# Side-chain preferences of an antibody Fv against RstC

Target, the bacterial protein RstC: MTVKEYTLSDLESKLNEISNISIFLGTGDCPKEIAYNLHDHMNDQIEELQGMVSFMRIYPQIKAQEQLDSPQKELTP

Starting Fv: VH: QVQLVQSGAEVKKPGASVKVSCKAFGYNFLLVLIHWVRQAPGQGLEWVGWINPFTRRTRYAQKFQGRVTMTRDTSISTAYMELSRLRSDDTAVYYCARQLQPPFPALESWGQGTMVTVSS VL: DIQMTQSPSSVSASVGDRVTIACQASQYVFDKLNWYQQRPGKAPQLLIYKATILQSGVPSRFSGSGSGTDFTLTINSLQPEDFATYYCQQSSGQSSTFGGGTKLEIK

Modelled complex:
Amino acid sequence: MTVKEYTLSDLESKLNEISNISIFLGTGDCPKEIAYNLHDHMNDQIEELQGMVSFMRIYPQIKAQEQLDSPQKELTP
Amino acid sequence: QVQLVQSGAEVKKPGASVKVSCKAFGYNFLLVLIHWVRQAPGQGLEWVGWINPFTRRTRYAQKFQGRVTMTRDTSISTAYMELSRLRSDDTAVYYCARQLQPPFPALESWGQGTMVTVSS
Amino acid sequence: DIQMTQSPSSVSASVGDRVTIACQASQYVFDKLNWYQQRPGKAPQLLIYKATILQSGVPSRFSGSGSGTDFTLTINSLQPEDFATYYCQQSSGQSSTFGGGTKLEIK
């Protein structure tokens, strides 16, 4: 499993996408089907962001435990 | 090496419930979502839902809302799917699958499948 | 509900052929489209995610293209081990759906 550590830029990009969708939905009279599709997509982006945050909360703890359970090895990002 | 090992085949009567388990090996169970997907004999794949093992949040396909419950036990790295009020068209192989690291909701590693047969 | 229509439902081809499988979404799904291979009696395996990104360990003869509603899986220089059923999947976190599958038979 290849693990990617997130940056603040990764989170900001996701937040900006969510914000842009929210602004668009709030300013126009979208046809109902398009509005539902964009709302579902926005919910997807929120859940993806929540998943990224959850990963950021638990991965440092996992990484620290793996170093205690195996030979010490220097890791460079 | 990532591996998902599922419980054995089940034979059930209509109206009963079934609970399938999925034990994770080779990665930290809390990191990514576990999905459930079923496949009726000779048919295609059908998404049932997912569980976030860390938060316990779930999402179910509308077709299964009210009949499916997904849970997990973090102490044994195991996810569960329970389907109630079974009927014959619930006969299928039920797979668990591990999602890629966010934000990619693709199913990277799959269990071997659990056959659930519902017959009178 | 987003419906995913795959075509063709089955195809016969020879080793070395180029095969193209199409997948069409009933709504715009951006690039949230994945492809899976399922050999008989086995669990599915991920081939491609985010429409075009090849999963680690998947041979380079597989490629994905498309966006929005029309997506394509291409297998260049078909091999005997490519005999399988192929599924597309739109990967919305709210609701996910698979295409009906394409059975690839090797002559």
């Amino acid at each position: 499993m290849t693990v990617k550590e997130y940056t603040l830029s990764d989170l900001e990009s996701k937040l900006n996408e969510i914000s842009n969708i929210s602004i668009f939905l709030g300013t126009g009279d979208c046809p109902k089907e398009i509005a539902y599709n964009l709302h579902d997509h926005m919910n997807d982006q929120i859940e993806e962001l929540q998943g990224m945050v959850s990963f950021m909360r638990i991965y440092p703890q996992i990484k620290a435990q793996e170093q205690l359970d195996s030979p010490q090895k220097e890791l460079t990002p | 090496q990532v591996q998902l090992v599922q419980s054995g085949a089940e034979v059930k009567k209509p109206g009963a419930s079934v609970k399938v388990s999925c034990k994770a090996f080779g990665y930290n169970f809390l990191l990514v979502l576990i999905h459930w997907v079923r496949q009726a004999p000779g048919q295609g794949l059908e998404w049932v839902g997912w569980i976030n093992p860390f938060t316990r949040r779930t999402r179910y396909a509308q077709k299964f809302q009210g009949r499916v419950t997904m849970t997990r036990d973090t102490s044994i790295s195991t996810a569960y799917m329970e389907l109630s009020r079974l009927r014959s068209d619930d006969t299928a192989v039920y797979y668990c699958a591990r999602q890629l690291q966010p934000p990619f909701p693709a199913l990277e590693s799959w269990g071997q499948g659990t056959m659930v047969t519902v017959s009178s | 509900d987003i419906q995913m229509t795959q075509s063709p439902s089955s195809v016969s081809a020879s080793v070395g052929d180029r095969v193209t499988i199409a997948c069409q979404a009933s709504q715009y799904v951006f690039d949230k489209l994945n492809w899976y291979q399922q050999r008989p009696g086995k669990a599915p395996q991920l081939l491609i995610y985010k429409a075009t990104i090849l999963q680690s360990g998947v041979p380079s003869r597989f490629s994905g293209s498309g966006s929005g509603t029309d997506f394509t899986l291409t297998i260049n220089s078909l091999q005997p081990e490519d005999f399988a059923t192929y599924y597309c999947q739109q990967s919305s976190g709210q609701s996910s759906t698979f295409g009906g599958g394409t059975k690839l038979e090797i002559k």

The site is largely helical. The heavy chain covers the target's N-terminal loop and a hydrophobic patch around target F55 and I58, while the light chain meets a polar stretch from target N37 to E48. All structures and binding effects described here are computed rather than measured. Numbering is sequential along each chain, and each mutant is compared with the parent sequence, the best design so far.

## The hydrophobic patch and the acidic stretch

The first mutant combines heavy-chain F54V/P103S with light-chain Y28R/G93N, replacing residues that contact target I58, E48, N37 and D44, respectively. In this variant, the predicted hold on the target is weaker. No reliable pose emerges to explain why.

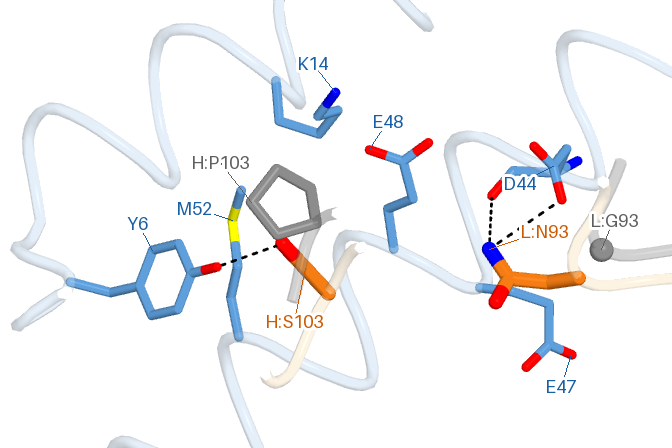
Heavy-chain P103S and light-chain G93N near target D44 and E48, with old side chains gray, new ones orange and target residues blue. These views use one predicted model apiece and draw its polar contacts as dashes; some don't hold up in repeat predictions, and the text doesn't count them.

Heavy-chain N28H/F54Y alters residues resting against target I62 and I58. Basically, the pair pushes predicted binding upward, and the mutant becomes the parent sequence. Both contacts persist, and the tyrosine also reaches target S54. This broader packing may help, though neither mutation is tested alone.

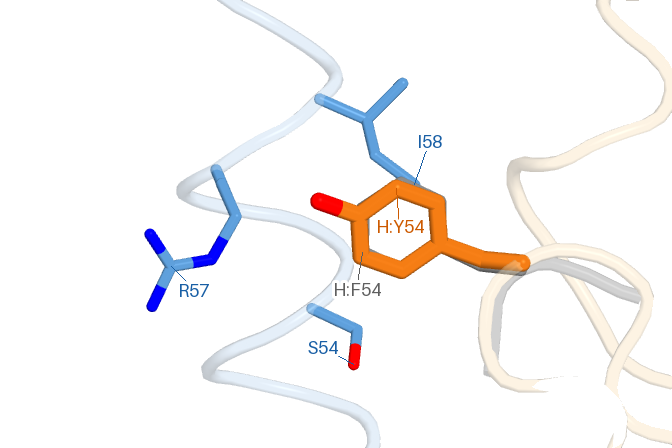
Heavy-chain F54Y beside target S54, R57 and I58.

Heavy-chain H28W/R57P/Q101R comes with light-chain G93R. The old residues respectively touch target I62, pair with E47, contact K4, Y6 and F55, and hydrogen-bond to D44. With these mutations, binding is predicted to be better, and all four are carried forward. The pose shifts: heavy-chain W28 and P57 make no lasting contact, heavy-chain R101 keeps its neighbours, and light-chain R93 adds a hydrogen bond to target N37 and a salt bridge to D40. No single mutation can be credited.

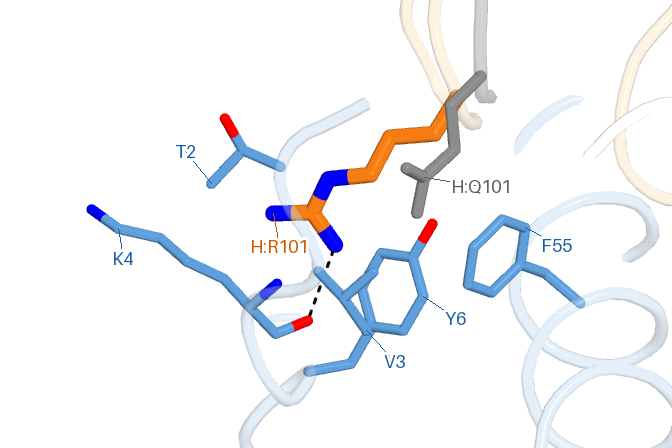
Heavy-chain Q101R beside target K4, Y6 and F55.

Light-chain R93L replaces the arginine that engages target N37, D40 and D44. In this variant, the modelled hold is far stronger, and leucine enters the parent sequence. It retains only the backbone bond to target D44. The pose shifts again, with light-chain Y28 regaining a bond to target N37 and light-chain K32 bonding to target H41 while losing E48. The smaller, neutral side chain may let neighbouring residues settle more favorably.

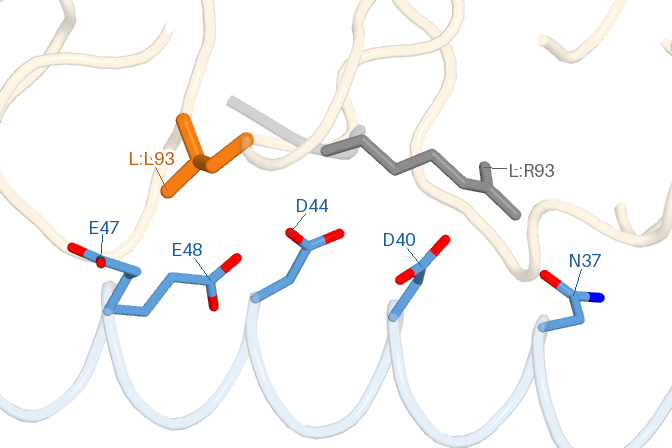
Light-chain R93L near target N37, D40 and D44.

## The interface rim and the central loops

Heavy-chain Y27N removes a ring that lies against target Q65, E66 and D69 and hydrogen-bonds to the last. Basically, predicted binding stays about level, and the parent sequence is retained. Asparagine touches target I62 and bonds to E66, perhaps trading one polar contact for another.

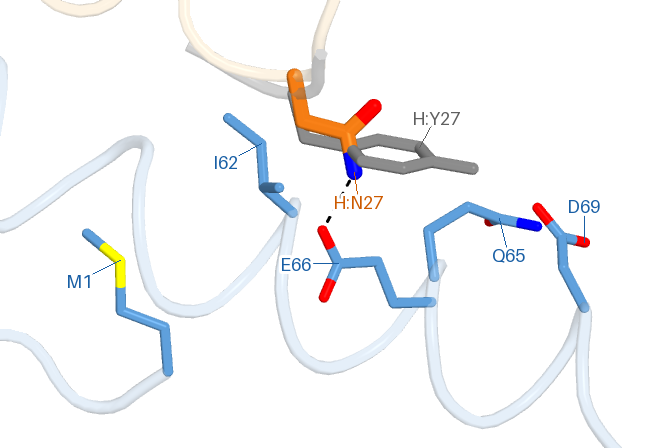
Heavy-chain Y27N near target I62, E66 and D69.

Heavy-chain R101L/P102Y replaces an arginine contacting target Y6 and F55 and a proline covering target G51 and M52. If both mutations are made, binding is expected to be far poorer. Leucine touches only target G51, while tyrosine keeps the proline's backbone bond to target Y6 and reaches D10. Losing proline's rigidity and compact fit may outweigh the added contacts.

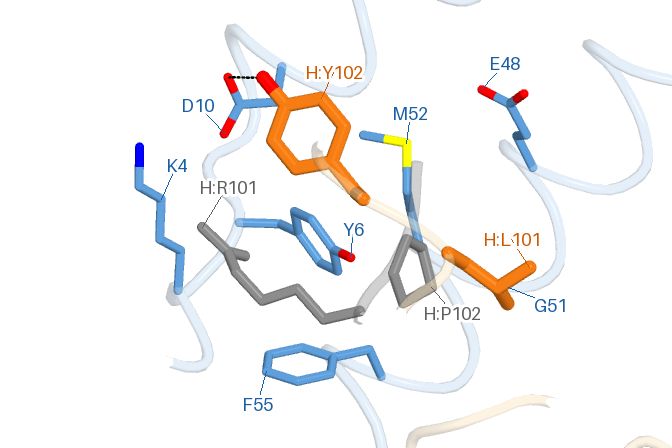
Heavy-chain R101L/P102Y among target Y6, D10, G51 and F55.

Heavy-chain P103L is paired with light-chain K32L. The proline sits against target K14, E48 and M52, while the lysine bonds to target H41 and forms a salt bridge with D44. In this mutant, the computed hold is much weaker. The pose is uncertain, but leucine cannot supply the lost charge pair.

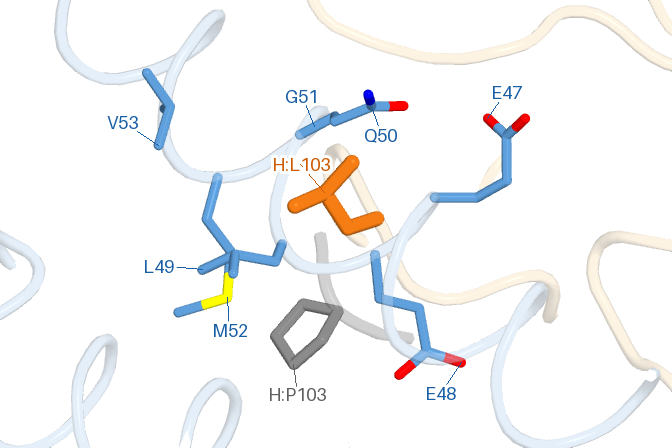
Heavy-chain P103L, overlaid on the parent sequence's pose, near target E48 and M52.

Light-chain K32N/S92R changes two partners of target D44. Basically, it pushes predicted binding downward. Asparagine only grazes target H41, and arginine bonds to target N37 instead. Positive charge probably helps here only when placed to meet the carboxylate.

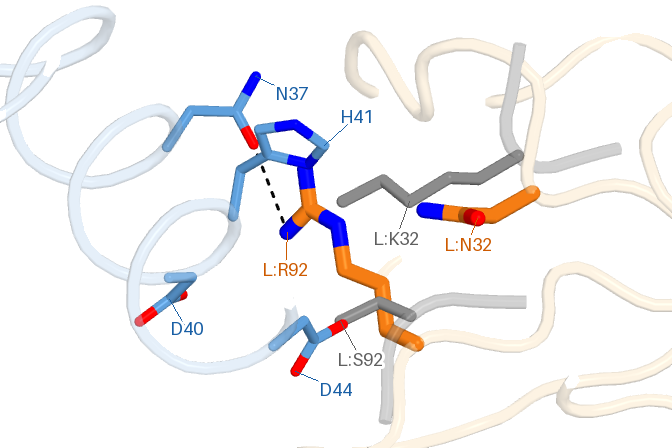
Light-chain K32N/S92R near target N37, H41 and D44.

Heavy-chain R101I accompanies light-chain Q94R. The old arginine contacts target Y6 and F55, while the glutamine touches target D40 and N43 and bonds to D44 through backbone and side chain. With both mutations, binding is expected to be much poorer. No dependable pose results, so disrupted bonding to target D44 is only a possible cause.

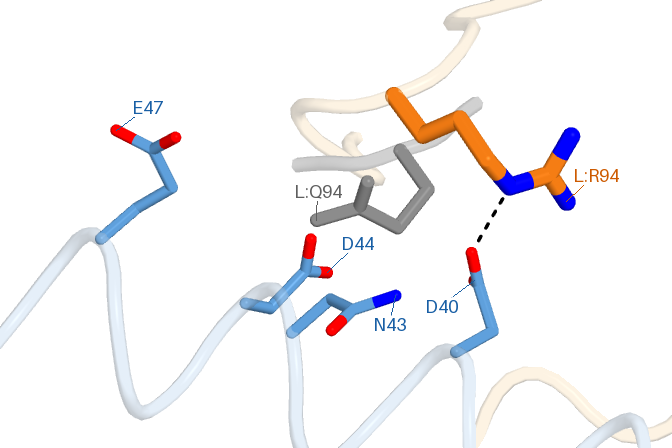
Light-chain Q94R near target D40, N43 and D44.

## Aromatic contacts and the target's N-terminal loop

Heavy-chain Y27F/Y54I replaces tyrosines that bond to target D69 and cover target S54 and I58, respectively. In this variant, the predicted hold is far weaker. Phenylalanine finds no stable partner, and isoleucine only brushes the target. The missing hydroxyl of the first tyrosine and the missing ring of the second may both matter.

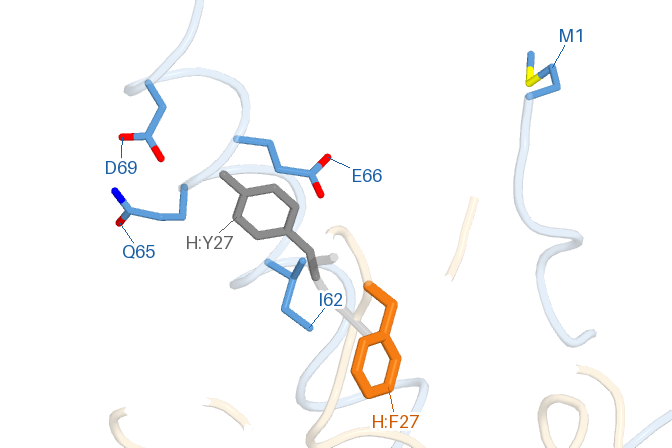
Heavy-chain Y27F near target Q65, E66 and D69.

Heavy-chain R101Y/P102D alters the pair contacting target Y6, G51, M52 and F55. Basically, it drives computed binding sharply downward. Tyrosine reaches target M1 and V3, but aspartate scarcely meets Y6. A carboxylate is probably ill suited to the nonpolar surface that proline covers.

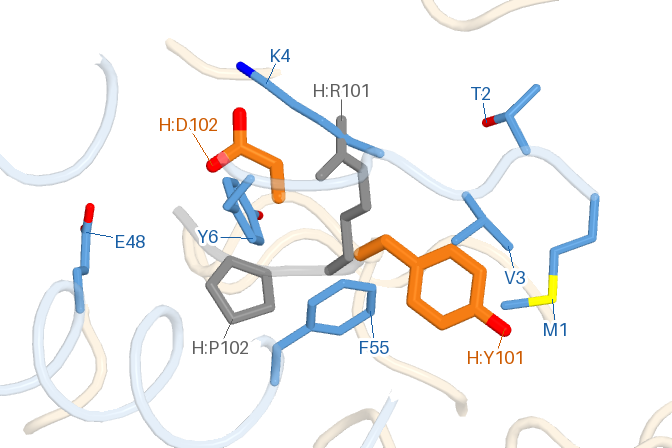
Heavy-chain R101Y/P102D near target M1, V3, Y6 and F55.

Heavy-chain L30I/R101G/P102A with light-chain Y28W changes the same pair, a leucine grazing target I58, and a tyrosine whose backbone bonds to target N37. If these mutations are made, binding is predicted to be far poorer. No trustworthy pose is available, though glycine and alanine could make CDR-H3 too flexible.

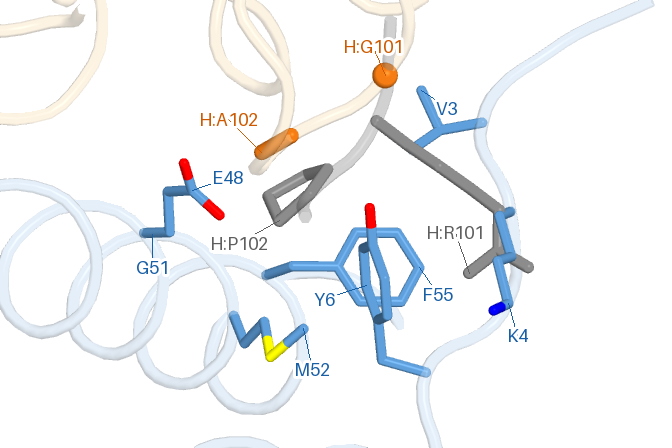
Heavy-chain R101G/P102A near target Y6, G51, M52 and F55.

Heavy-chain Y27W and light-chain F30Q replace one ring beside target Q65, E66 and D69 and another against target L38 and H41. In this mutant, the modelled hold is much weaker. The new contacts are unresolved, leaving tryptophan's bulk and glutamine's polarity both plausible causes.

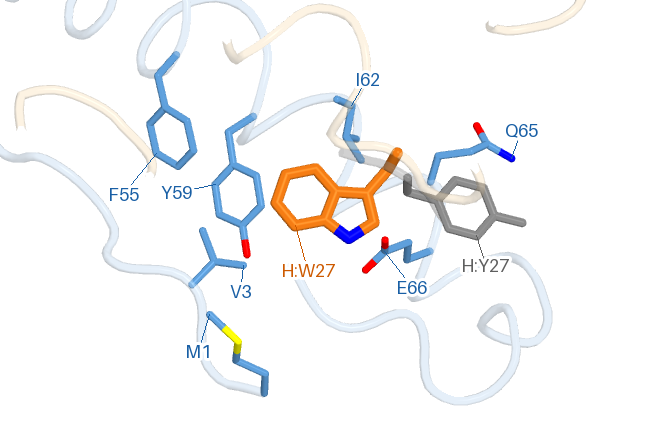
Heavy-chain Y27W near target I62, Q65 and E66.

Heavy-chain R101P removes the arginine that bonds to target Y6 and leans on Y6 and F55. Basically, predicted binding hardly moves, and the parent sequence stays. Proline keeps only the contact with target F55, suggesting that the charge and hydrogen bond are dispensable.

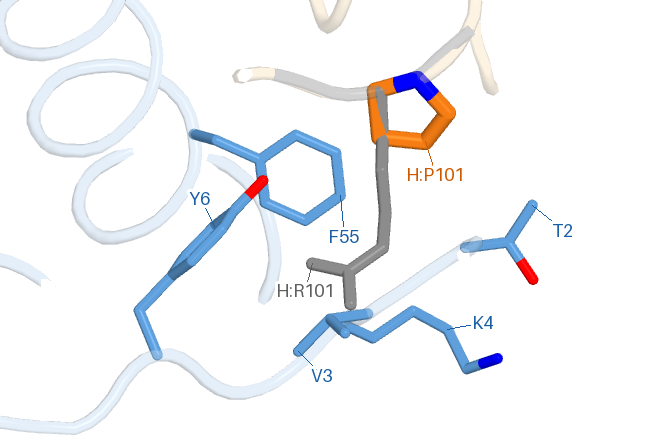
Heavy-chain R101P beside target Y6 and F55.

Heavy-chain L30I/L31W changes one leucine skimming target I58 and another nestled among target M1, F55, I58 and Y59. With this pair, binding is expected to be far poorer. Isoleucine remains peripheral, while tryptophan gains target I62 but loses M1 and Y59. The large indole may fit this patch less well than leucine, although its effect is not isolated.

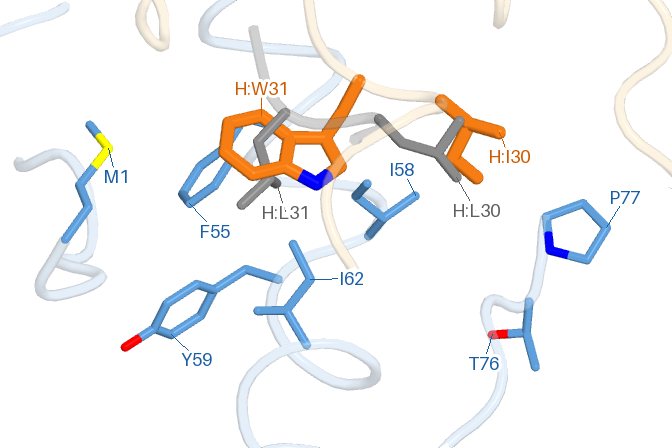
Heavy-chain L30I/L31W near target F55, I58, Y59 and I62.

## The whole interface

The best design carries heavy-chain N28W/F54Y/R57P/Q101R and light-chain G93L, and is predicted to bind far better than the start, with a confidently modelled interface.

Its sequence: VH: QVQLVQSGAEVKKPGASVKVSCKAFGYWFLLVLIHWVRQAPGQGLEWVGWINPYTRPTRYAQKFQGRVTMTRDTSISTAYMELSRLRSDDTAVYYCARQLRPPFPALESWGQGTMVTVSS VL: DIQMTQSPSSVSASVGDRVTIACQASQYVFDKLNWYQQRPGKAPQLLIYKATILQSGVPSRFSGSGSGTDFTLTINSLQPEDFATYYCQQSSLQSSTFGGGTKLEIK

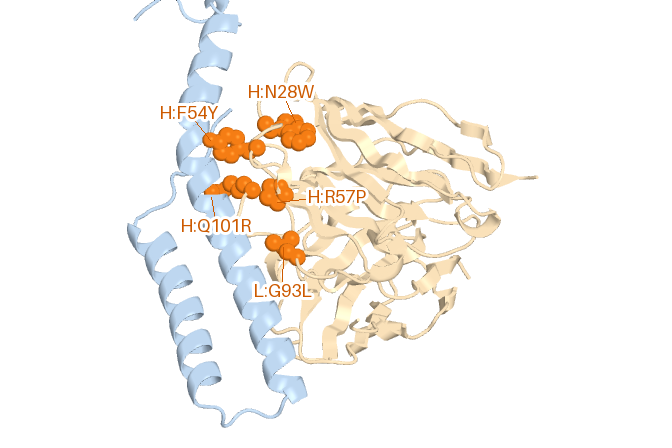
The final complex, with the target pale blue, the binder pale orange and side chains differing from the start as orange spheres.

On the hydrophobic patch around target F55 and I58, the predictions favor a medium-sized aliphatic residue, heavy-chain L31, and an aromatic one, heavy-chain Y54. Over target M52 they favor the compact, rigid heavy-chain P102 and P103. Heavy-chain position 101 accepts arginine or proline against target F55, and heavy-chain position 27 accepts tyrosine or asparagine, both hydrogen-bond donors to the acidic rim.

Along the polar stretch, they favor the ring of light-chain F30 against target L38 and H41, with the positive light-chain K32 and polar S92 and Q94 surrounding target D44. The clearest single preference is leucine over arginine at light-chain position 93. Although the evidence comes from combined mutations, the predictions argue against replacing heavy-chain P102 or P103, enlarging heavy-chain L31, shrinking heavy-chain Y54, or removing the side chains that bond to target D44.